Fitting a nanobody to a bacterial amino acid-binding protein

A surface that mixes exposed aromatic rings with charged groups and a serine-bearing loop poses a chemical problem: a binder must cover the greasy patches while replacing the water it strips from polar atoms. The target here, an amino acid-binding protein from Bacillota, presented such a surface to a nanobody. Nothing was assayed, and every structure and binding outcome was a computed prediction.

Target sequence: MMKQLSVFAENKKGAINDITKELADANINLYALLTNDSSAFAIVRMIVSDTEKAQEILKKQYLTHLDSVLAVRVSNEVGSLNRLLEDVKECNINIDYLYTTFGWDTPQPIMLIHCEEEEELEISLKNKGYDLM

Starting nanobody: QVQLVESGGGLVQAGGSLRLSCAASGFTGRILLMHWYRQAPGKEREWVAAIMLVDDSKHYADSVKGRFTISRDNAKNTVYLQMNSLKPEDTAVYYCNVLQELRRGRLRDYWGQGTQVTVSA

Structure prediction before any mutation:
């Protein structure tokens, strides 16, 4: 399980730029990012090098929240993501959302997965031999 | 069916207090946060306050800090705005907005019909 920082911003020009600039000014690396929009708002979901520091800085201007996500290293070979998704399908678990990044310490792809049954999915994937962070 | 019902508006003298309520029902997904907005005649709608429903973190516009308090009743999916030390400048229609997380990380927001607050001198 990894910590994910969610930042809520009004859905207007430059909102993501402002958030990423605050992190850069504080010397916080951004490892992965996913944005979701509604008509009035955006959620910027992030994996960062120092989650608590990032939240402390950004909560001065934004509503923020910490969630957990599964982080799964997969091989950088053809079909590796499909095999992971087939294994998740076998667990009969609905994924709420997922996004990808490359490992900040290795060149392996990392799959970031959010679902209601994260602890159950974590156990199932460990039993199937996946490398979970 | 999603419903947002604001209540608690009315006429009050300057320096007085009102408590607004926003009752949310019919949501099938996770409600992430609830906002209060207001719109004075001839002006653009402005944000007033917000509460995150998972942890009760709270935010206020500078114009209302120290005078307004947002709170919730977890059992009723209801958010309140306690408005103290009211000024004529607080006269507006107050709207509730709900930000909901749907499947696949999708977001949807919903607006209520609004409740009138009038602050007389």
């Amino acid at each position: 399980m990894m910590k994910q920082l969610s930042v809520f911003a009004e859905n207007k020009k430059g909102a993501i730029n402002d958030i990423t600039k605050e992190l850069a000014d504080a010397n916080i690396n951004l490892y992965a990012l996913l944005t979701n929009d509604s008509s009035a708002f955006a959620i910027v979901r992030m994996i960062v090098s120092d989650t608590e520091k990032a939240q402390e800085i950004l909560k001065k201007q934004y509503l923020t929240h910490l969630d957990s996500v599964l982080a799964v290293r997969v091989s950088n070979e053809v079909g590796s993501l499909n095999r992971l998704l087939e294994d998740v399908k076998e667990c009969n678990i609905n994924i709420d959302y997922l996004y990808t990044t490359f490992g900040w310490d290795t060149p392996q792809p990392i799959m970031l997965i959010h679902c209601e049954e994260e602890e159950e999915l974590e156990i199932s994937l460990k039993n199937k031999g996946y490398d979970l962070m | 069916q999603v419903q947002l019902v604001e209540s608690g508006g009315g006429l009050v003298q300057a320096g007085g207090s009102l408590r607004l309520s926003c009752a949310a029902s019919g949501f099938t997904g996770r409600i992430l946060l609830m906002h209060w907005y207001r719109q004075a005649p001839g002006k653009e709608r402005e944000w007033v306050a917000a509460i995150m429903l998972v942890d009760d973190s709270k935010h206020y516009a500078d114009s209302v800090k120290g005078r307004f308090t947002i709170s919730r009743d977890n059992a009723k999916n209801t958010v309140y705005l306690q408005m103290n030390s009211l000024k004529p400048e607080d006269t507006a229609v107050y709207y509730c907005n709900v930000l909901q997380e749907l499947r696949r990380g999708r977001l949807r927001d919903y607006w209520g019909q609004g409740t009138q607050v009038t602050v007389s001198a």

Numbering runs sequentially along each chain, without an antibody scheme. At the start, the binder's Leu32, Leu33, Met52 and Leu99 gathered around target Phe8, while its His35, Tyr37 and Leu99 met target Phe41. In the binder's third variable loop, CDR3, Glu101 formed a salt bridge with target Arg45, Leu107 lay against target Asn36 to Ser38 and Ile43, and Asp109 hydrogen-bonded to the target's Ser38 to Ala40 loop. This design was the first running best.

In round 1, the prediction for D55S was unfavorable. Asp55 in the binder's CDR2 had only grazed target Thr64 and His65, yet the serine variant could not be placed reliably on the target. Such light contacts did not explain the loss, and aspartate stayed.

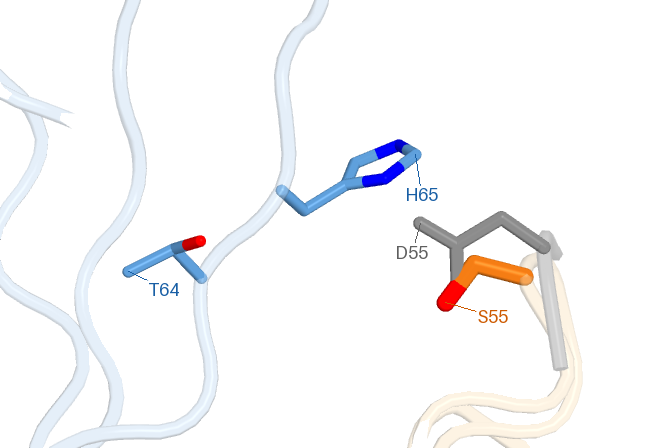
D55S is shown near target Thr64 and His65, with the old side chain gray, the new one orange and target residues blue. Throughout, dashed lines are the polar contacts of just the one model drawn; the discussion ignores those that don't recur across predictions.

In round 2, R103P made the binder a tighter one in the model. Arg103 in CDR3 had brushed target Asp96, and proline made no lasting contact. Elsewhere, binder Tyr37 gained a hydrogen bond to target Glu10, and binder Asn97 and Asp109 settled against target Phe41. Proline restricts the backbone and may have steadied a useful loop shape. The substitution was kept.

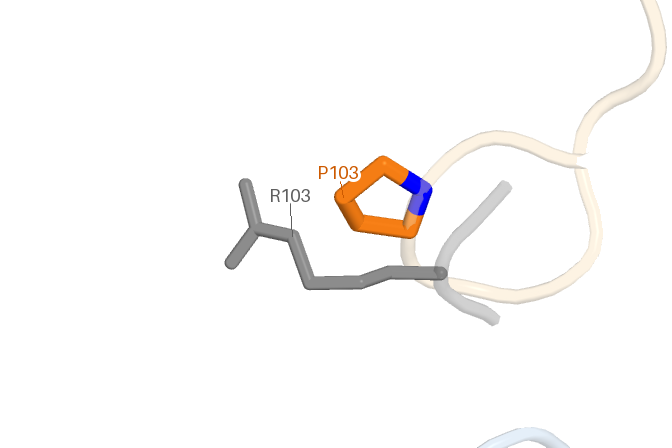
R103P is shown with no target residue near enough to draw.

Round 3 combined R30K+I31V+M52L+R104G, which was predicted to come out ahead of the running best. Binder positions 30 and 31 in CDR1 had no stable contact immediately before or after. Leu52 retained target Phe8 and exchanged Thr64 for His65, while Gly104 formed a backbone hydrogen bond with target Asp96, which arginine had by then only skimmed. Glycine's flexibility may have eased that pairing, though its contribution was not isolated. All four were carried forward.

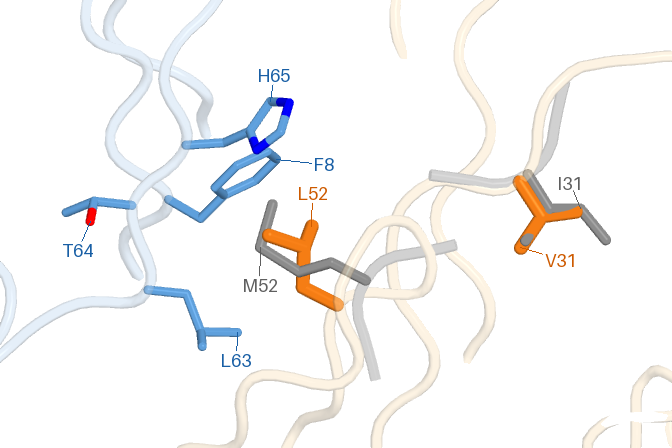
M52L and I31V are shown with target Phe8, Leu63, Thr64 and His65.

When round 4 introduced L32T+L33F+V54L+L107F, predicted binding weakened sharply. Binder Leu33 had covered target Phe8 and Phe41, Val54 had met target His65, and Leu107 had fitted between the target's Asn36 and Ile43. No dependable bound arrangement remained. Enlarging three packed side chains may have crowded the interface, and the set was dropped.

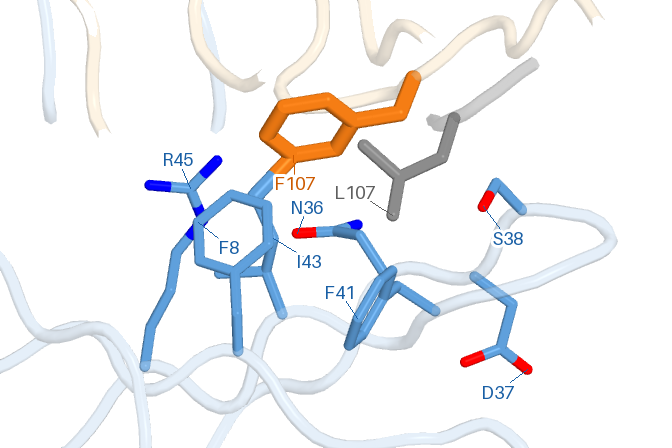
L107F is shown among target Asn36, Asp37, Ser38 and Ile43.

In round 5, D109T lowered the computed affinity. Binder Asp109 had hydrogen-bonded to target Ser38 and Ser39 and to the backbone of Ser39 and Ala40, whereas threonine retained only the bond to the Ser39 side chain. A carboxylate can accept hydrogen bonds from several donors at once, which a lone hydroxyl probably could not match. Aspartate stayed.

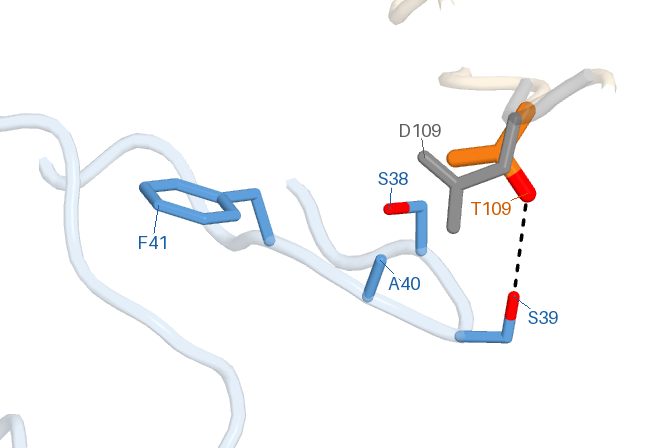
D109T is shown beside target Ser38, Ser39, Ala40 and Phe41.

With L32V+L53V+Q100E in round 6, predicted binding went up. Binder Leu32 had lightly touched target Phe8 and Ile43, but none of the new side chains held a contact. Elsewhere, binder Lys30 gained a salt bridge to target Glu116, and binder Leu99 reached target Ile43. The benefit may have been indirect, since the substituted residues' own contacts did not explain it. This became the running best.

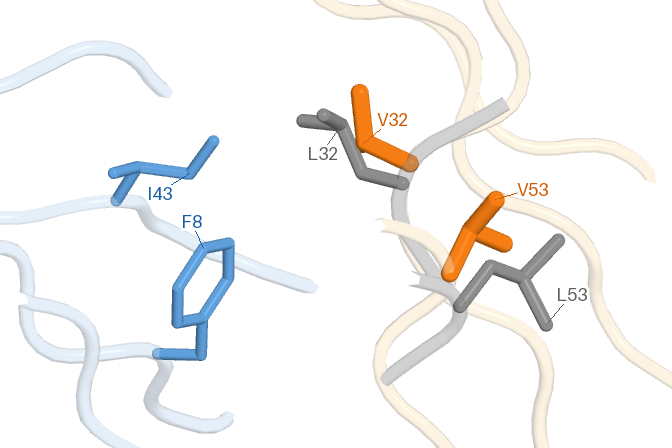
L32V and L53V are shown with target Phe8 and Ile43.

In round 7, V54I+P103S+L107W was computed to be strongly unfavorable. Binder Ile54 still met target His65, and Ser103 held no contact. Trp107 gained a hydrogen bond to target Asn36 but lost leucine's packing against Asp37 and Ser38, while binder Asp109 lost its bond to target Ser38. The large ring may have disturbed that loop, although removing the proline could also have mattered. None was kept.

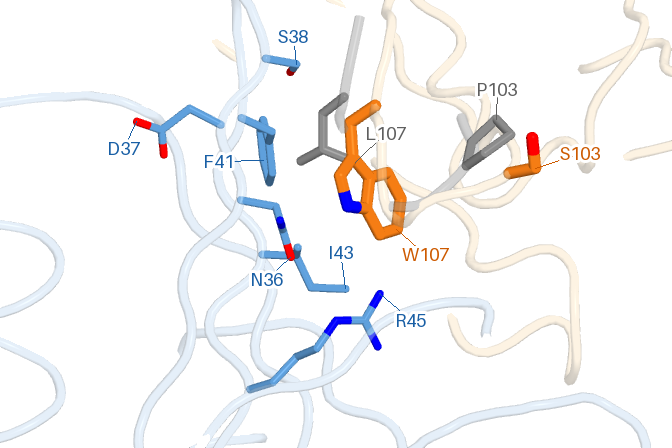
L107W and P103S are shown with target Asn36, Asp37, Ser38 and Ile43.

Round 8 brought G29Y+L33M+G105A+R108T, expected to bind more tightly than the running best. In CDR1, Met33 touched both target Phe8 and Phe41, where leucine had by then reached only Phe8. In CDR3, Ala105 kept the backbone hydrogen bond to target Asn36 and added packing against target Tyr97. Binder positions 29 and 108 remained marginal to the interface. The flexible methionine and the extra methyl plausibly covered the aromatic rings better, but neither was tried alone. All four were adopted.

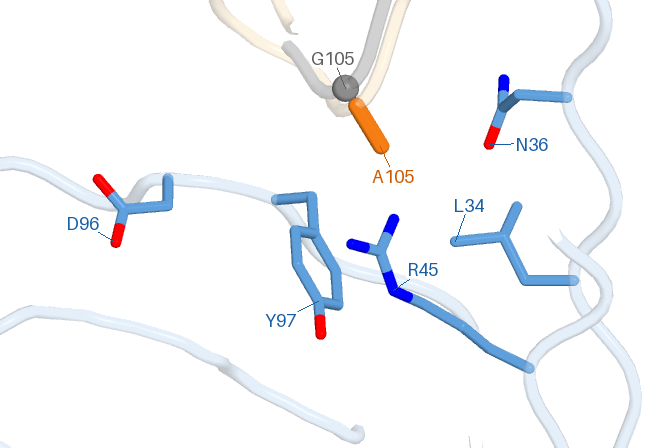
G105A is shown near target Asn36, Asp96 and Tyr97.

In round 9, L52I+E101M+R106E+D109S was predicted to fall far behind the running best. No trustworthy placement emerged. The set removed the carboxylates through which binder Glu101 had paired with target Arg45 and binder Asp109 had held the target's serine loop. Those losses were a likely cause, though reshaping binder Leu52 beside target Phe8 and Leu63 could have contributed. The set was discarded.

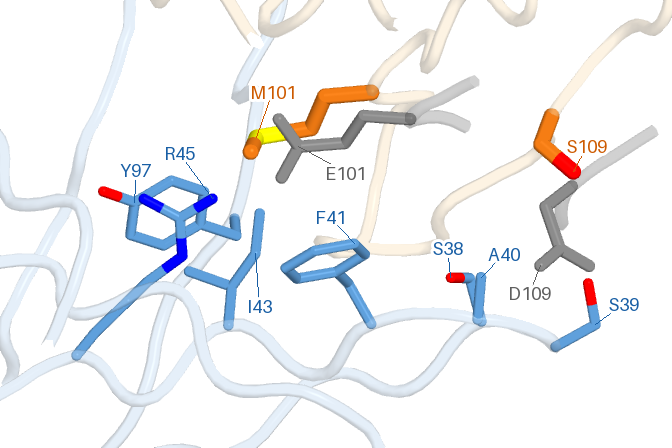
D109S and E101M are shown with target Ser38, Ser39, Ala40 and Arg45.

When L107H was introduced alone in round 10, modelled binding weakened greatly. Histidine still met target Asn36 and Ile43 but lost Asp37 and Ala42, and binder Asp109 again lost its bond to target Ser38. A flat, polar ring apparently fitted this spot less well than a branched aliphatic side chain, consistent with the earlier sets containing phenylalanine and tryptophan. Leucine stayed.

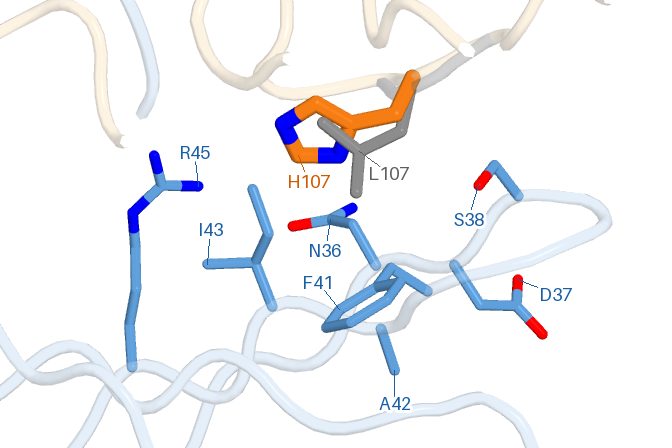
L107H is shown among target Asn36, Asp37, Ala42 and Ile43.

In round 11, L52F+S57N+L99R+A105N steeply lowered predicted affinity, leaving no credible complex. Binder Leu52 had rested on target Phe8 and Leu63, Leu99 on target Ile43, and Ala105 on target Tyr97. Adding bulk, charge or polarity at these nonpolar contacts may have been costly, but the effects could not be separated. The running best was unchanged.

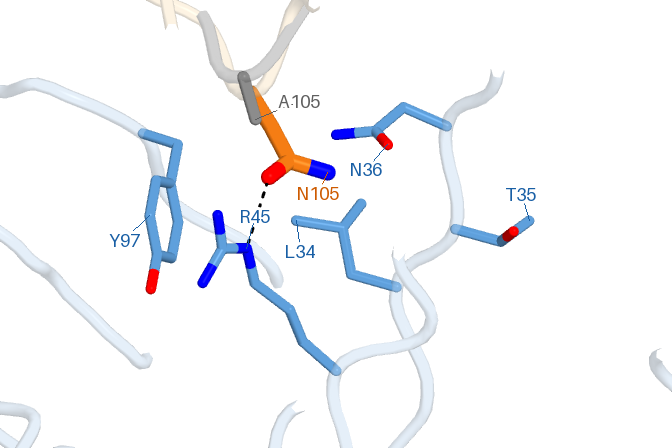
A105N is shown near target Leu34, Asn36 and Tyr97.

With M33E+K58T+A105G in round 12, computed binding went down. Binder Glu33 still lay against target Phe8 and Phe41, but placing a charge there probably carried a cost in lost hydration. Gly105 gave up target Tyr97 while gaining a backbone bond to target Asp96, and Thr58, like lysine, only grazed target Leu63. The set was not retained.

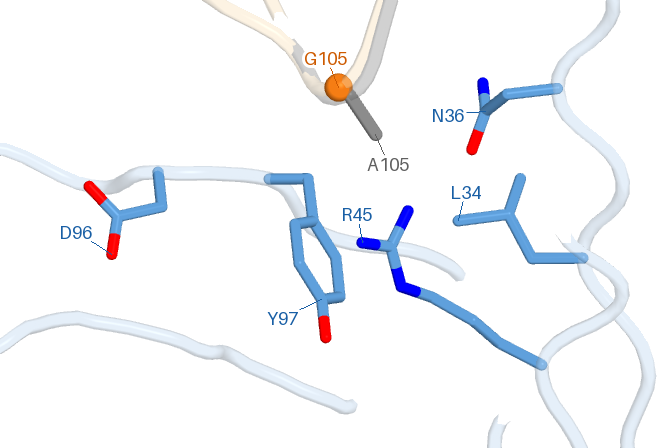
A105G is shown near target Asn36, Asp96 and Tyr97.

In round 13, the forecast for K58D+H59F+L107F+D109G was highly unfavorable. Binder Phe59 lacked histidine's hydrogen bond to the backbone of target Gln61, Phe107 lost target Asp37 and Ala42, and Gly109 made none of aspartate's bonds to the target's serine loop. The changes at 107 and 109 echoed earlier losses, though no single cause was isolated. All were dropped.

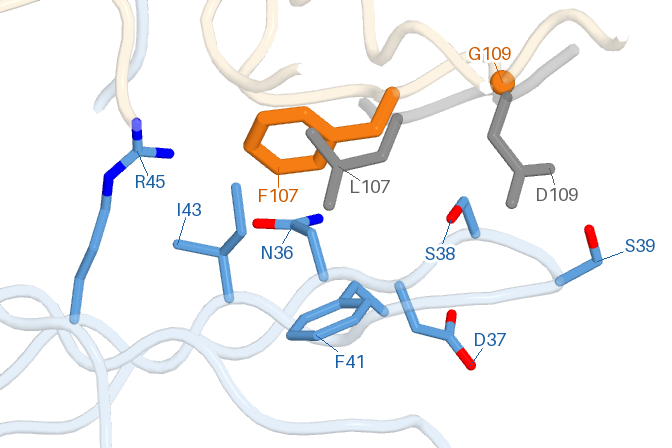
L107F and D109G are shown with target Asn36, Asp37, Ser38, Ser39 and Ile43.

In round 14, M33I+V54Y+N97I+T108Q gave what was predicted to be a looser binder. Ile33 kept both target phenylalanines, and Tyr54 added target Phe8 to its contact with His65. However, binder positions 97 and 108 lost their faint contacts with the target's serine loop, and framework Trp111 released target Ser39 and Ala40. A poorer hold on that loop may have outweighed the added packing, and the running best stood.

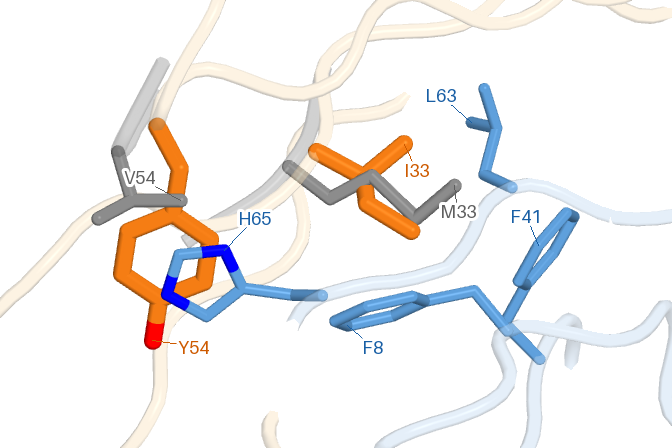
M33I and V54Y are shown with target Phe8, Phe41, Leu63 and His65.

In round 15, K58T was predicted to come out about level with the running best. Either side chain only skimmed target Leu63, and lysine stayed. This suggested that the loss in round 12 had come from M33E, A105G or both.

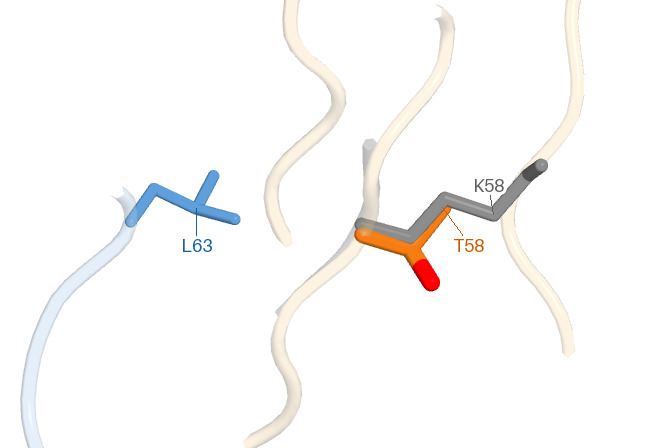
K58T is shown beside target Leu63.

The overall best was the design from round 8, which also carried the substitutions from rounds 2, 3 and 6. It had a confidently modelled interface and was predicted to bind far better than the start.

Final nanobody: QVQLVESGGGLVQAGGSLRLSCAASGFTYKVVMMHWYRQAPGKEREWVAAILVVDDSKHYADSVKGRFTISRDNAKNTVYLQMNSLKPEDTAVYYCNVLEELPGARLTDYWGQGTQVTVSA

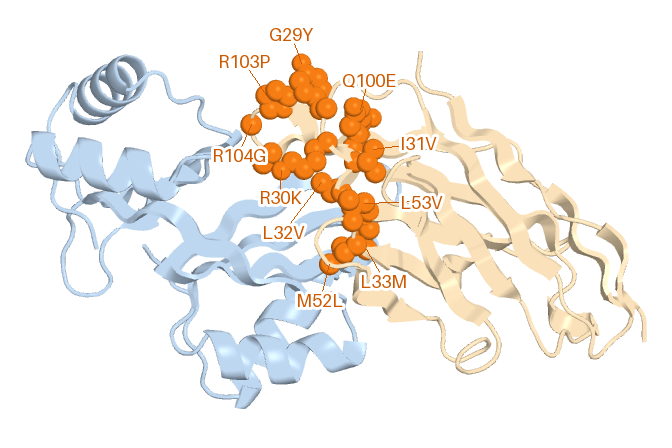
The whole final complex is shown with the target pale blue, the binder pale orange and side chains that differ from the start as orange spheres.

The predictions most clearly favored two binder residues, each probed by a single substitution: aliphatic Leu107 against target Asn36, Asp37, Ala42 and Ile43, and the Asp109 carboxylate facing target Ser38 to Ala40. Proline at binder position 103 also helped on its own, perhaps by shaping CDR3.

On the less direct evidence of combined substitutions, they favored nonpolar Met33, Leu52 and Leu99 over the target's Phe8, Phe41, Ile43 and Leu63 patch, acidic Glu101 opposite target Arg45, and hydrogen-bonding His59 at target Gln61. Small residues at binder positions 104 and 105 suited backbone bonding to target Asp96 and Asn36. The predictions argued against rings at 107 and against removing the carboxylate at 109, and more tentatively against adding charge or much bulk over the hydrophobic patch.